Interviewer: The target is addiction module antidote protein, and the binder is a nanobody, numbered sequentially along its chain.

Target sequence: MNKFKELLQEKGYTAYRLNKEHGIPTNTVNDLCNGKTAFSKIRVETALKLSQSLGMTIEEIYLYLYE

Starting nanobody: QVQLVESGGGLVQAGGSLRLSCAASGRGFRHYSVGWFRQAPGKEREIVGAIQSSTGSTYYADSVRGRVTISRDYAQNTVYLQMNSLKPEDTAVYYCAAFLGGLYSAILSESSYTYWGQGTQVTVSS

Here is the predicted structure of the unmutated complex.
């Protein structure tokens, strides 16, 4: 399982919830979950929205995904 | 998935010291913030203190300020609660708890914590 998808599951989020509650486009989340897009390559603005949604700093998310 | 096991509880005289340990198993524990909570008989569970995952920054409740220290051994996947100058009112079951991430506001909220240990009894005799 992709680590980004695992992170979402740990936090109780789906692509639907992230879109509905935080305005993150569903296709952006799905592309991260299936590996089409790397978290290291997304726009900082998108990373910030994910940070706020997940209750983690961008650095914490990065270290979780890549360590 | 993270599993937490507390140890180090017991009976101690007032004015004494005790060190509790929270040993973790599971991948990625270094990314988890850890909080120590306690519940005295007939009382609601309360935060004692917490240590933030990436920075190691600590928070302590006013009721224990100056008497407790939280430390972390990343190599042993263990978090410690050192308690000094113990008082009878510190008698409680002590729990460690963890959650992924570490935004400061989240470490203070019991509802942020997703994994909990079984608890260890601390009894302080007068």
């Amino acid at each position: 399982m992709n680590k980004f998808k695992e992170l979402l599951q740990e936090k109780g989020y789906t692509a639907y919830r992230l879109n509905k509650e935080h305005g993150i486009p569903t296709n952006t989340v799905n592309d991260l979950c299936n590996g089409k897009t790397a978290f290291s390559k997304i726009r900082v603005e998108t990373a910030l929205k994910l940070s706020q949604s997940l209750g983690m700093t961008i650095e914490e998310i990065y270290l979780y995904l890549y360590e | 998935q993270v599993q937490l096991v507390e140890s180090g509880g017991g009976l101690v005289q007032a004015g004494g010291s005790l060190r509790l340990s929270c040993a973790a198993s599971g991948r990625g524990f270094r990314h988890y913030s850890v909080g120590w909570f306690r519940q005295a008989p007939g009382k609601e569970r309360e935060i004692v203190g917490a240590i933030q995952s990436s920075t190691g920054s600590t928070y302590y409740a006013d009721s224990v300020r100056g008497r407790v220290t939280i430390s972390r051994d990343y190599a042993q996947n263990t978090v410690y609660l050192q308690m000094n100058s113990l008082k009878p009112e510190d008698t409680a079951v002590y729990y460690c708890a963890a959650f992924l991430g570490g935004l400061y506001s989240a470490i203070l909220s019991e509802s942020s914590y997703t994994y909990w240990g079984q608890g260890t009894q601390v009894t302080v005799s007068s």

Designer: All structures and outcomes here are a model's predictions, plausible but untested by experiment.

Interviewer: The first design makes Gly28Thr, Ser54Arg and Ile107Leu in the nanobody. Of the old residues, only Ser54 has a steady contact, a hydrogen bond to the target's Glu60. What happens?

Designer: Predicted binding is about the same, so the parent sequence stays. The variant's pose is too uncertain to read new contacts from.

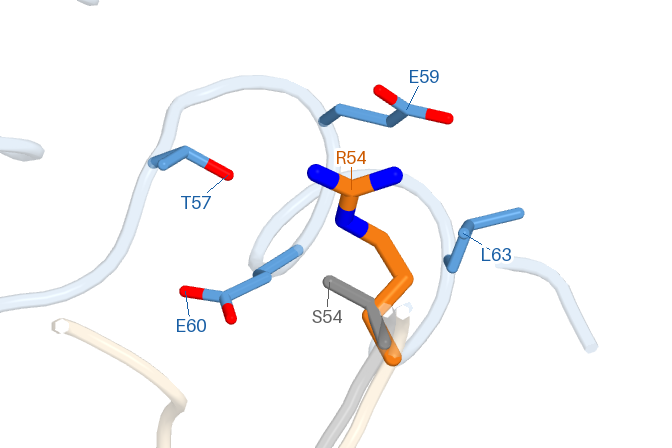
Ser54Arg near target Thr57, Glu59, Glu60 and Leu63, with the old side chain gray, the new one orange and the target's residues blue. Dashes in these pictures mark polar contacts in a single prediction; the text counts only contacts that most of the models share.

Interviewer: What about Leu100Phe, Gly101Arg and Gly102Lys in CDR3? Leu100 packs against target Leu7, Glu10, Lys11, Met56 and Tyr64, and its backbone hydrogen-bonds to Lys11. Gly101 grazes Met56 and Glu60, and Gly102's backbone bonds to Glu60.

Designer: Predicted binding is weaker, with no reliable pose. Larger side chains may crowd this close-fitting loop, though no single substitution can be blamed.

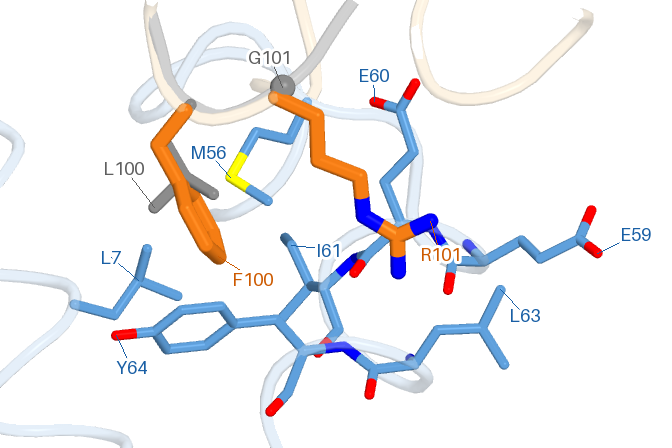
Leu100Phe and Gly101Arg, laid onto the parent's pose, near target Leu7, Met56, Glu60 and Tyr64.

Interviewer: Take Arg30His, Gln52Arg and Ser54Arg. Arg30 forms a salt bridge with target Glu67, the binder's Gln52 has no steady partner, and Ser54 bonds to Glu60.

Designer: Binding is predicted to be stronger, and this becomes the parent sequence. Arg54 takes over the Glu67 salt bridge and packs against Leu63, which the binder's His31 releases. His30 only brushes Glu67, Arg52 brushes Thr57, and the binder's Leu103 gains a backbone hydrogen bond with Gly55. Arginine suits this acidic patch, but the earlier design containing Ser54Arg shows no gain, so the combination may matter.

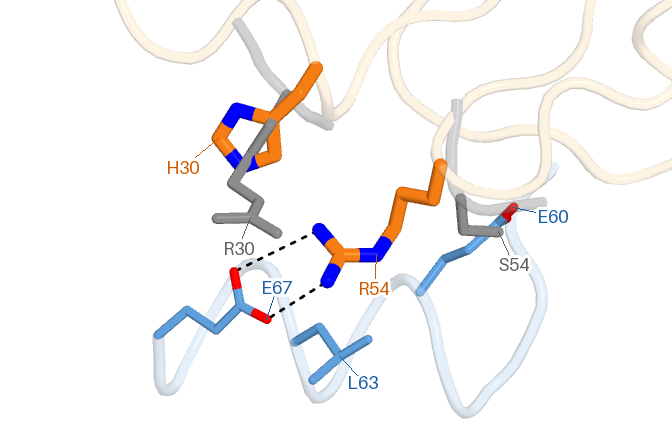
Ser54Arg and Arg30His near target Glu60, Leu63 and Glu67.

Interviewer: And Gly101Tyr, Leu103Ile and Ser105Gly? Gly101 lightly touches target Gly55, Met56 and Glu60. Leu103 lies against target Gln52, Gly55, Met56 and Thr57, with that backbone bond to Gly55. Ser105 has no steady contact.

Designer: Predicted binding is much weaker, and the placement is uncertain. A tyrosine ring may not fit where glycine sits, though the other substitutions could contribute.

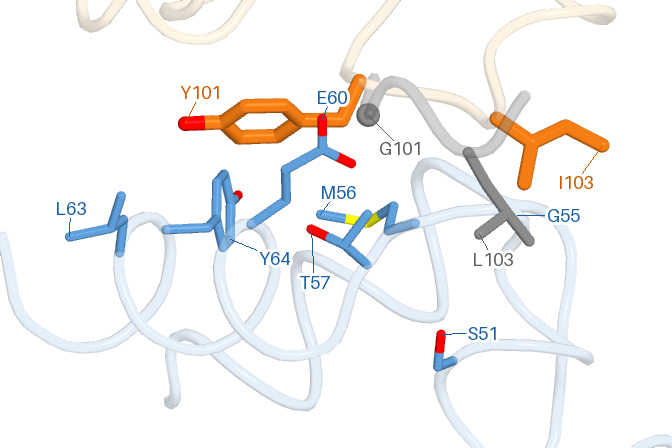
Leu103Ile and Gly101Tyr near target Gly55, Met56, Thr57 and Glu60.

Interviewer: How do Tyr32His, Ser53Asn and Leu103Asn fare? Tyr32 packs against and hydrogen-bonds to target Glu10, Ser53 bonds to Glu60, and Leu103 covers the stretch around Gly55.

Designer: Predicted binding is essentially unchanged, and the parent sequence stands. His32 and Asn53 keep the hydrogen bonds, while Asn103 merely skims Gly55. The preserved polar contacts may be enough here despite the lost packing.

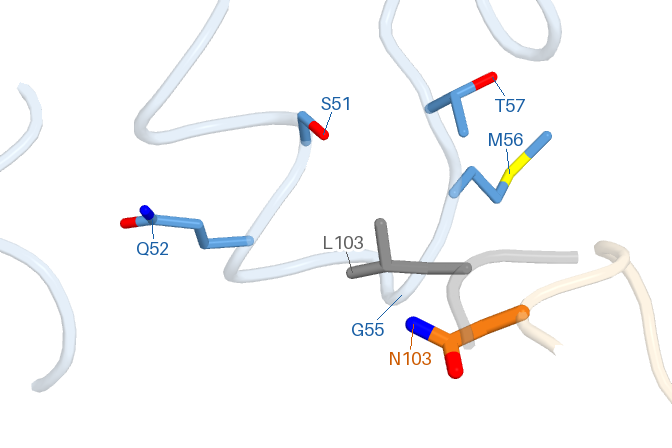
Leu103Asn near target Gln52, Gly55, Met56 and Thr57.

Interviewer: Consider Arg54His, Gly102Arg and Ser105Arg. Arg54 holds target Leu63 and Glu67, Gly102's backbone bonds to Glu60, and Ser105 has no regular partner.

Designer: The model predicts far weaker binding and cannot place the nanobody with confidence. Histidine is shorter than arginine and mostly neutral, so it probably forfeits the salt bridge, and Arg102 may disrupt the backbone's approach to Glu60.

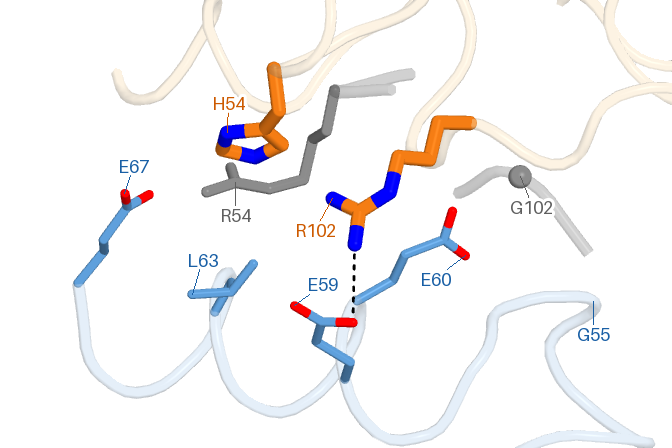
Gly102Arg and Arg54His near target Glu60, Leu63 and Glu67.

Interviewer: What of Leu100Ile, Gly101Tyr and Gly102Ala? These replace the leucine nestled against target Met56 and Tyr64, and both glycines beside Glu60.

Designer: Much weaker binding is predicted, without a dependable pose. Isoleucine branches next to the backbone, and glycine allows bends that other residues resist, so the loop may lose its shape.

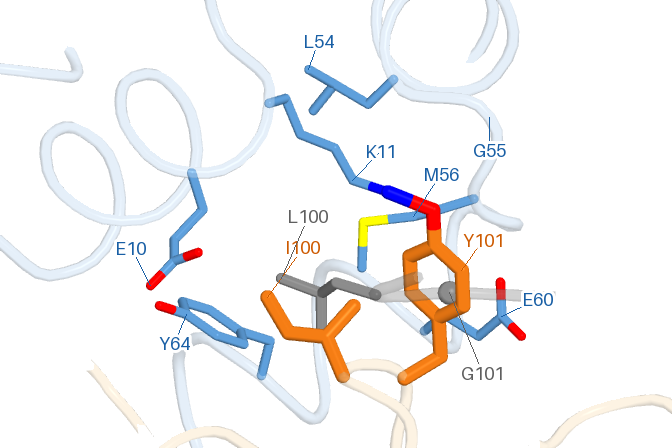
Leu100Ile and Gly101Tyr near target Lys11, Met56, Glu60 and Tyr64.

Interviewer: What does Arg52His do alone? Arg52 only brushes target Thr57.

Designer: It weakens predicted binding and leaves the pose uncertain. So faint a contact doesn't explain that, though arginine's charge may complement the nearby target Glu60.

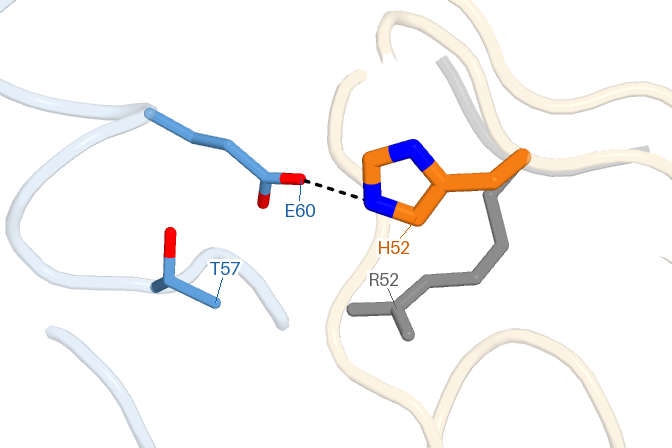
Arg52His near target Thr57 and Glu60.

Interviewer: And Gly101Ile, Ser105Pro and Thr114Ile? Gly101 skims target Gly55, Met56 and Glu60, Ser105 touches nothing steadily, and Thr114 grazes Glu10.

Designer: Predicted binding is far weaker, with no trustworthy pose. Bulk at binder position 101 is again a suspect, but proline could also distort the loop.

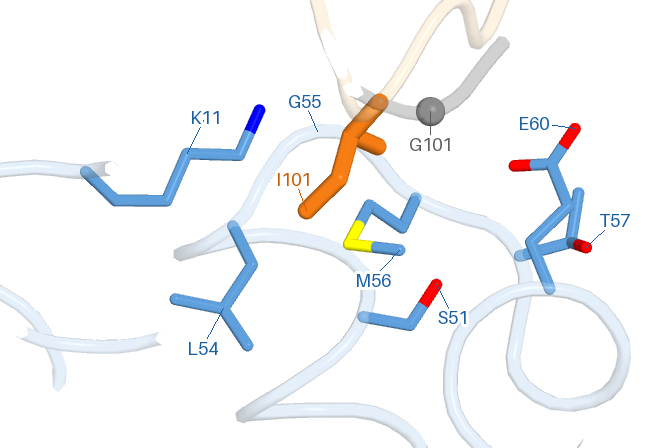
Gly101Ile, laid onto the parent's pose, near target Gly55, Met56 and Glu60.

Interviewer: Take Tyr32Gln, Ser53Ala and Gly101Phe. Tyr32 bonds to target Glu10, Ser53 bonds to Glu60, and Gly101 lies beside Met56.

Designer: This design is predicted to bind more weakly, and its contacts are uncertain. Every design replacing Gly101 so far loses ground, which suggests a tight space, although that substitution never comes alone.

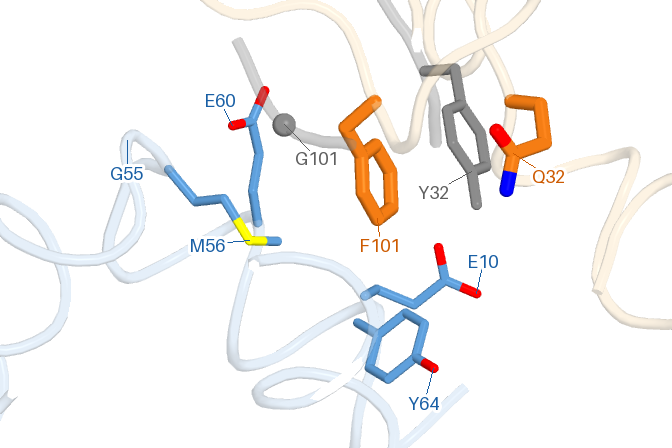
Gly101Phe and Tyr32Gln near target Glu10, Met56, Glu60 and Tyr64.

Interviewer: What about Phe99Asp? Phe99 makes only glancing contact with target Lys11 and Gly55.

Designer: Predicted binding is weaker, and no clear pose emerges. Aspartate might seem a partner for Lys11, but this position may need a nonpolar side chain to support the loop.

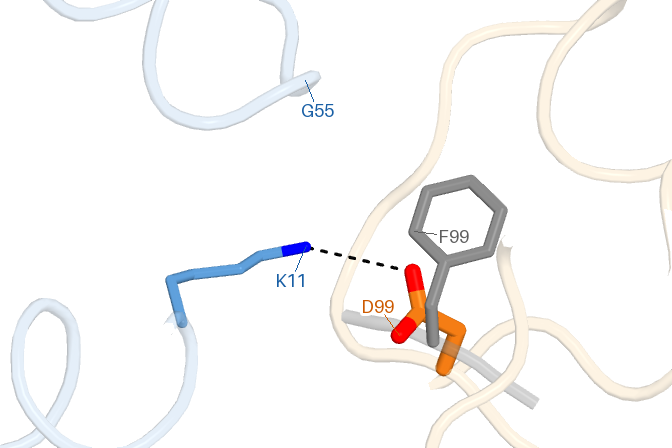
Phe99Asp near target Lys11 and Gly55.

Interviewer: And Leu103Ile by itself, where leucine spans target Gln52, Gly55, Met56 and Thr57?

Designer: Predicted binding holds about level, so it isn't adopted. Ile103 still packs against Gly55 and Met56, though the backbone bond goes, as does Ser53's bond to target Glu60. The position seems tolerant, which points to Gly101Tyr or Ser105Gly in the earlier design containing Leu103Ile.

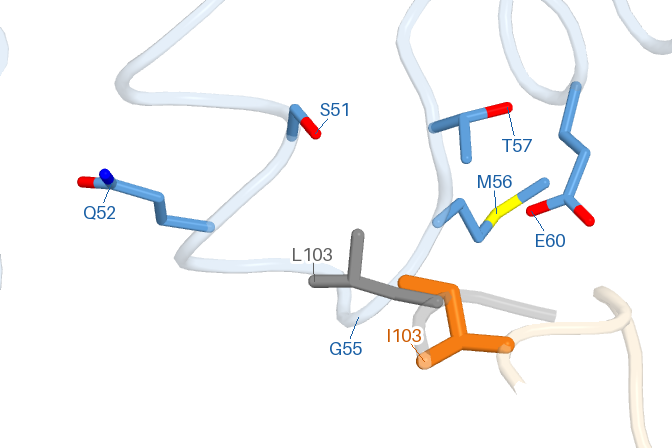
Leu103Ile near target Gln52, Gly55, Met56 and Thr57.

Interviewer: How about Tyr115Arg? Tyr115 rests against target Glu10 and hydrogen-bonds to it.

Designer: Predicted binding is stronger, giving a new parent sequence. Arg115 forms a salt bridge with Glu10, the binder's Thr114 gains a hydrogen bond to it, and His31 packs against target Glu67. The charge pairing seems to outweigh the loss of Ser53's bond to Glu60, Leu100's packing against Lys11 and Leu103's bond with Gly55.

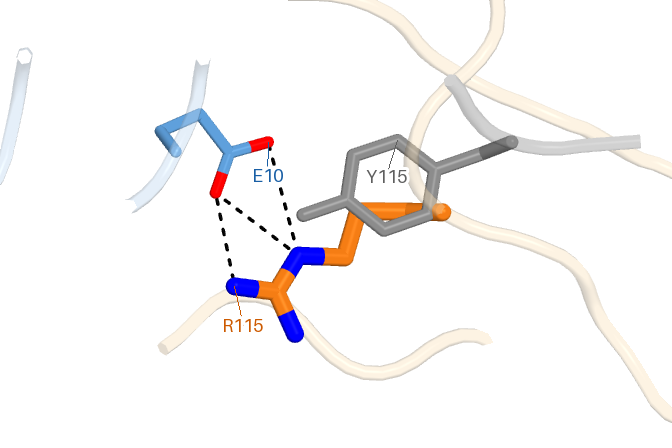
Tyr115Arg beside target Glu10.

Interviewer: Then Arg115Ser, replacing the residue in that salt bridge?

Designer: Predicted binding weakens. Ser115 makes no steady contact, probably because it is too short to reach target Glu10 and has no charge to attract it.

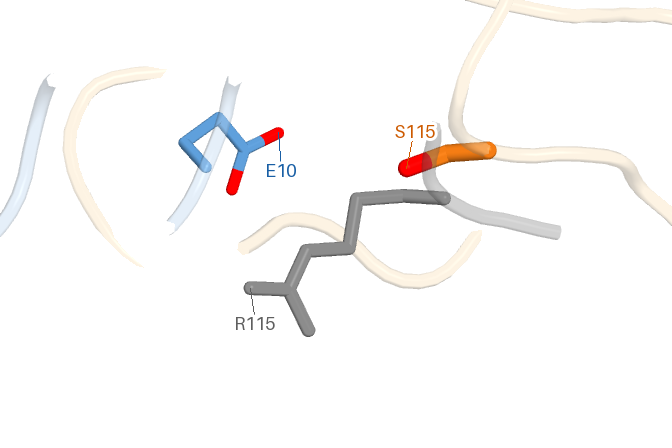
Arg115Ser beside target Glu10.

Interviewer: What does Phe99Val do? In the current parent sequence, Phe99 has no steady target contact.

Designer: Predicted binding is much stronger, and the substitution is carried forward. Val99 only grazes target Lys11, but the binder's Leu103 regains its backbone bond with Gly55 and its packing against Met56 and Thr57. The benefit looks indirect: valine is smaller than phenylalanine and, unlike aspartate, nonpolar, which may let CDR3 settle.

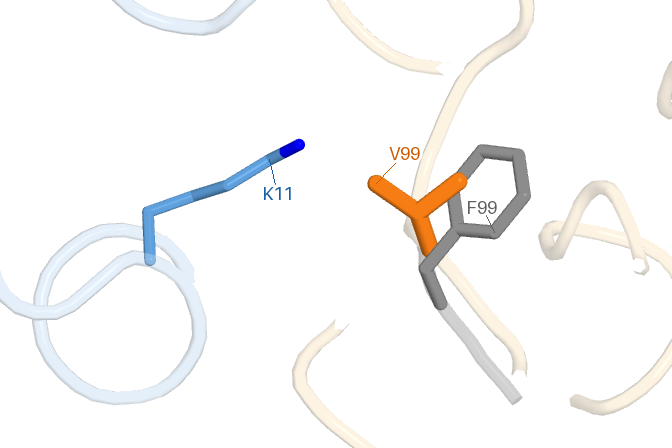
Phe99Val near target Lys11.

Interviewer: Consider His30Ile, Leu100Ser and Gly101Leu. His30 now hydrogen-bonds to target Glu67. Leu100 packs against Glu10, Met56 and Tyr64, with its backbone bonded to Lys11, and Gly101 skims Gly55, Met56 and Glu60.

Designer: Predicted binding is far weaker, and the pose is unreliable. Isoleucine cannot make histidine's hydrogen bond, serine offers little hydrophobic packing, and Leu101 adds bulk. Any of these could contribute.

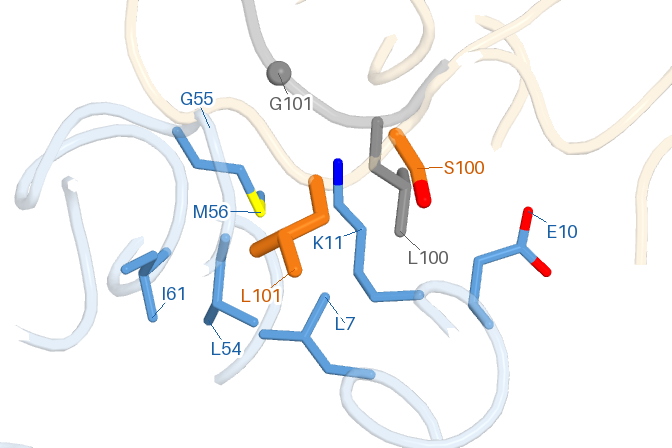
Leu100Ser and Gly101Leu, laid onto the parent's pose, near target Glu10, Lys11, Gly55 and Met56.

Interviewer: And Ser53Ile? Ser53 now makes only slight contact with target Glu60.

Designer: Stronger binding is predicted, so it is kept. Ile53 has no steady target contact, so the contacts don't explain the gain.

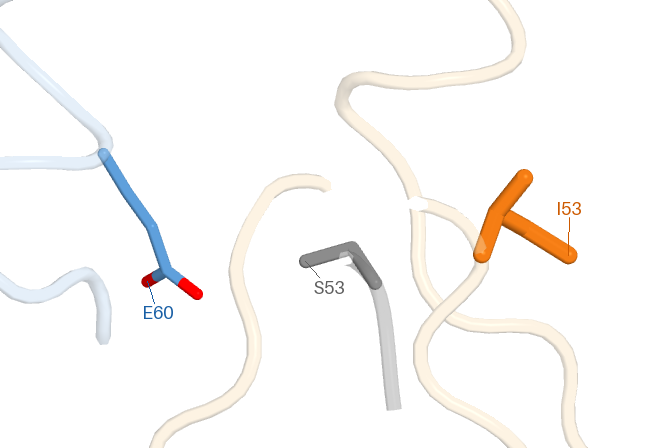
Ser53Ile near target Glu60.

Interviewer: Which design is best overall?

Designer: That one, which carries Arg30His, Gln52Arg, Ser53Ile, Ser54Arg, Phe99Val and Tyr115Arg. It is predicted to bind much more strongly than the starting nanobody, with a confidently modelled interface.

Final sequence: QVQLVESGGGLVQAGGSLRLSCAASGRGFHHYSVGWFRQAPGKEREIVGAIRIRTGSTYYADSVRGRVTISRDYAQNTVYLQMNSLKPEDTAVYYCAAVLGGLYSAILSESSYTRWGQGTQVTVSS

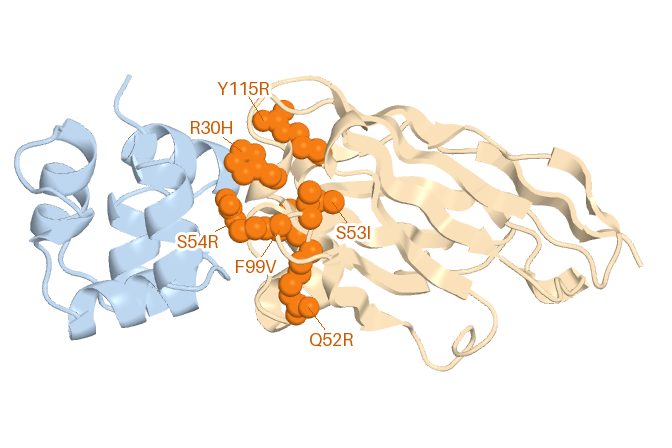
The final complex, with the target pale blue, the binder pale orange and side chains that differ from the start as orange spheres.

Interviewer: What does this target want from a binder?

Designer: The predictions favor positive charges and hydrogen-bond donors facing its glutamates. The binder's Arg115, Tyr32 and Thr114 meet Glu10, while Arg54 and His30 meet Glu67. Between them, CDR3 fits closely: Leu100 packs against target Met56 and Tyr64, Gly102's backbone bonds to Glu60, and the more replaceable Leu103 covers Gly55 to Thr57. Away from the main contacts, they favor a small nonpolar residue at binder position 99, arginine at 52 and isoleucine at 53.

They disfavor aspartate at 99, serine at 115 and histidine at 52. Replacing Leu100, Gly101 or Gly102 also looks best avoided, although that evidence comes entirely from combined substitutions.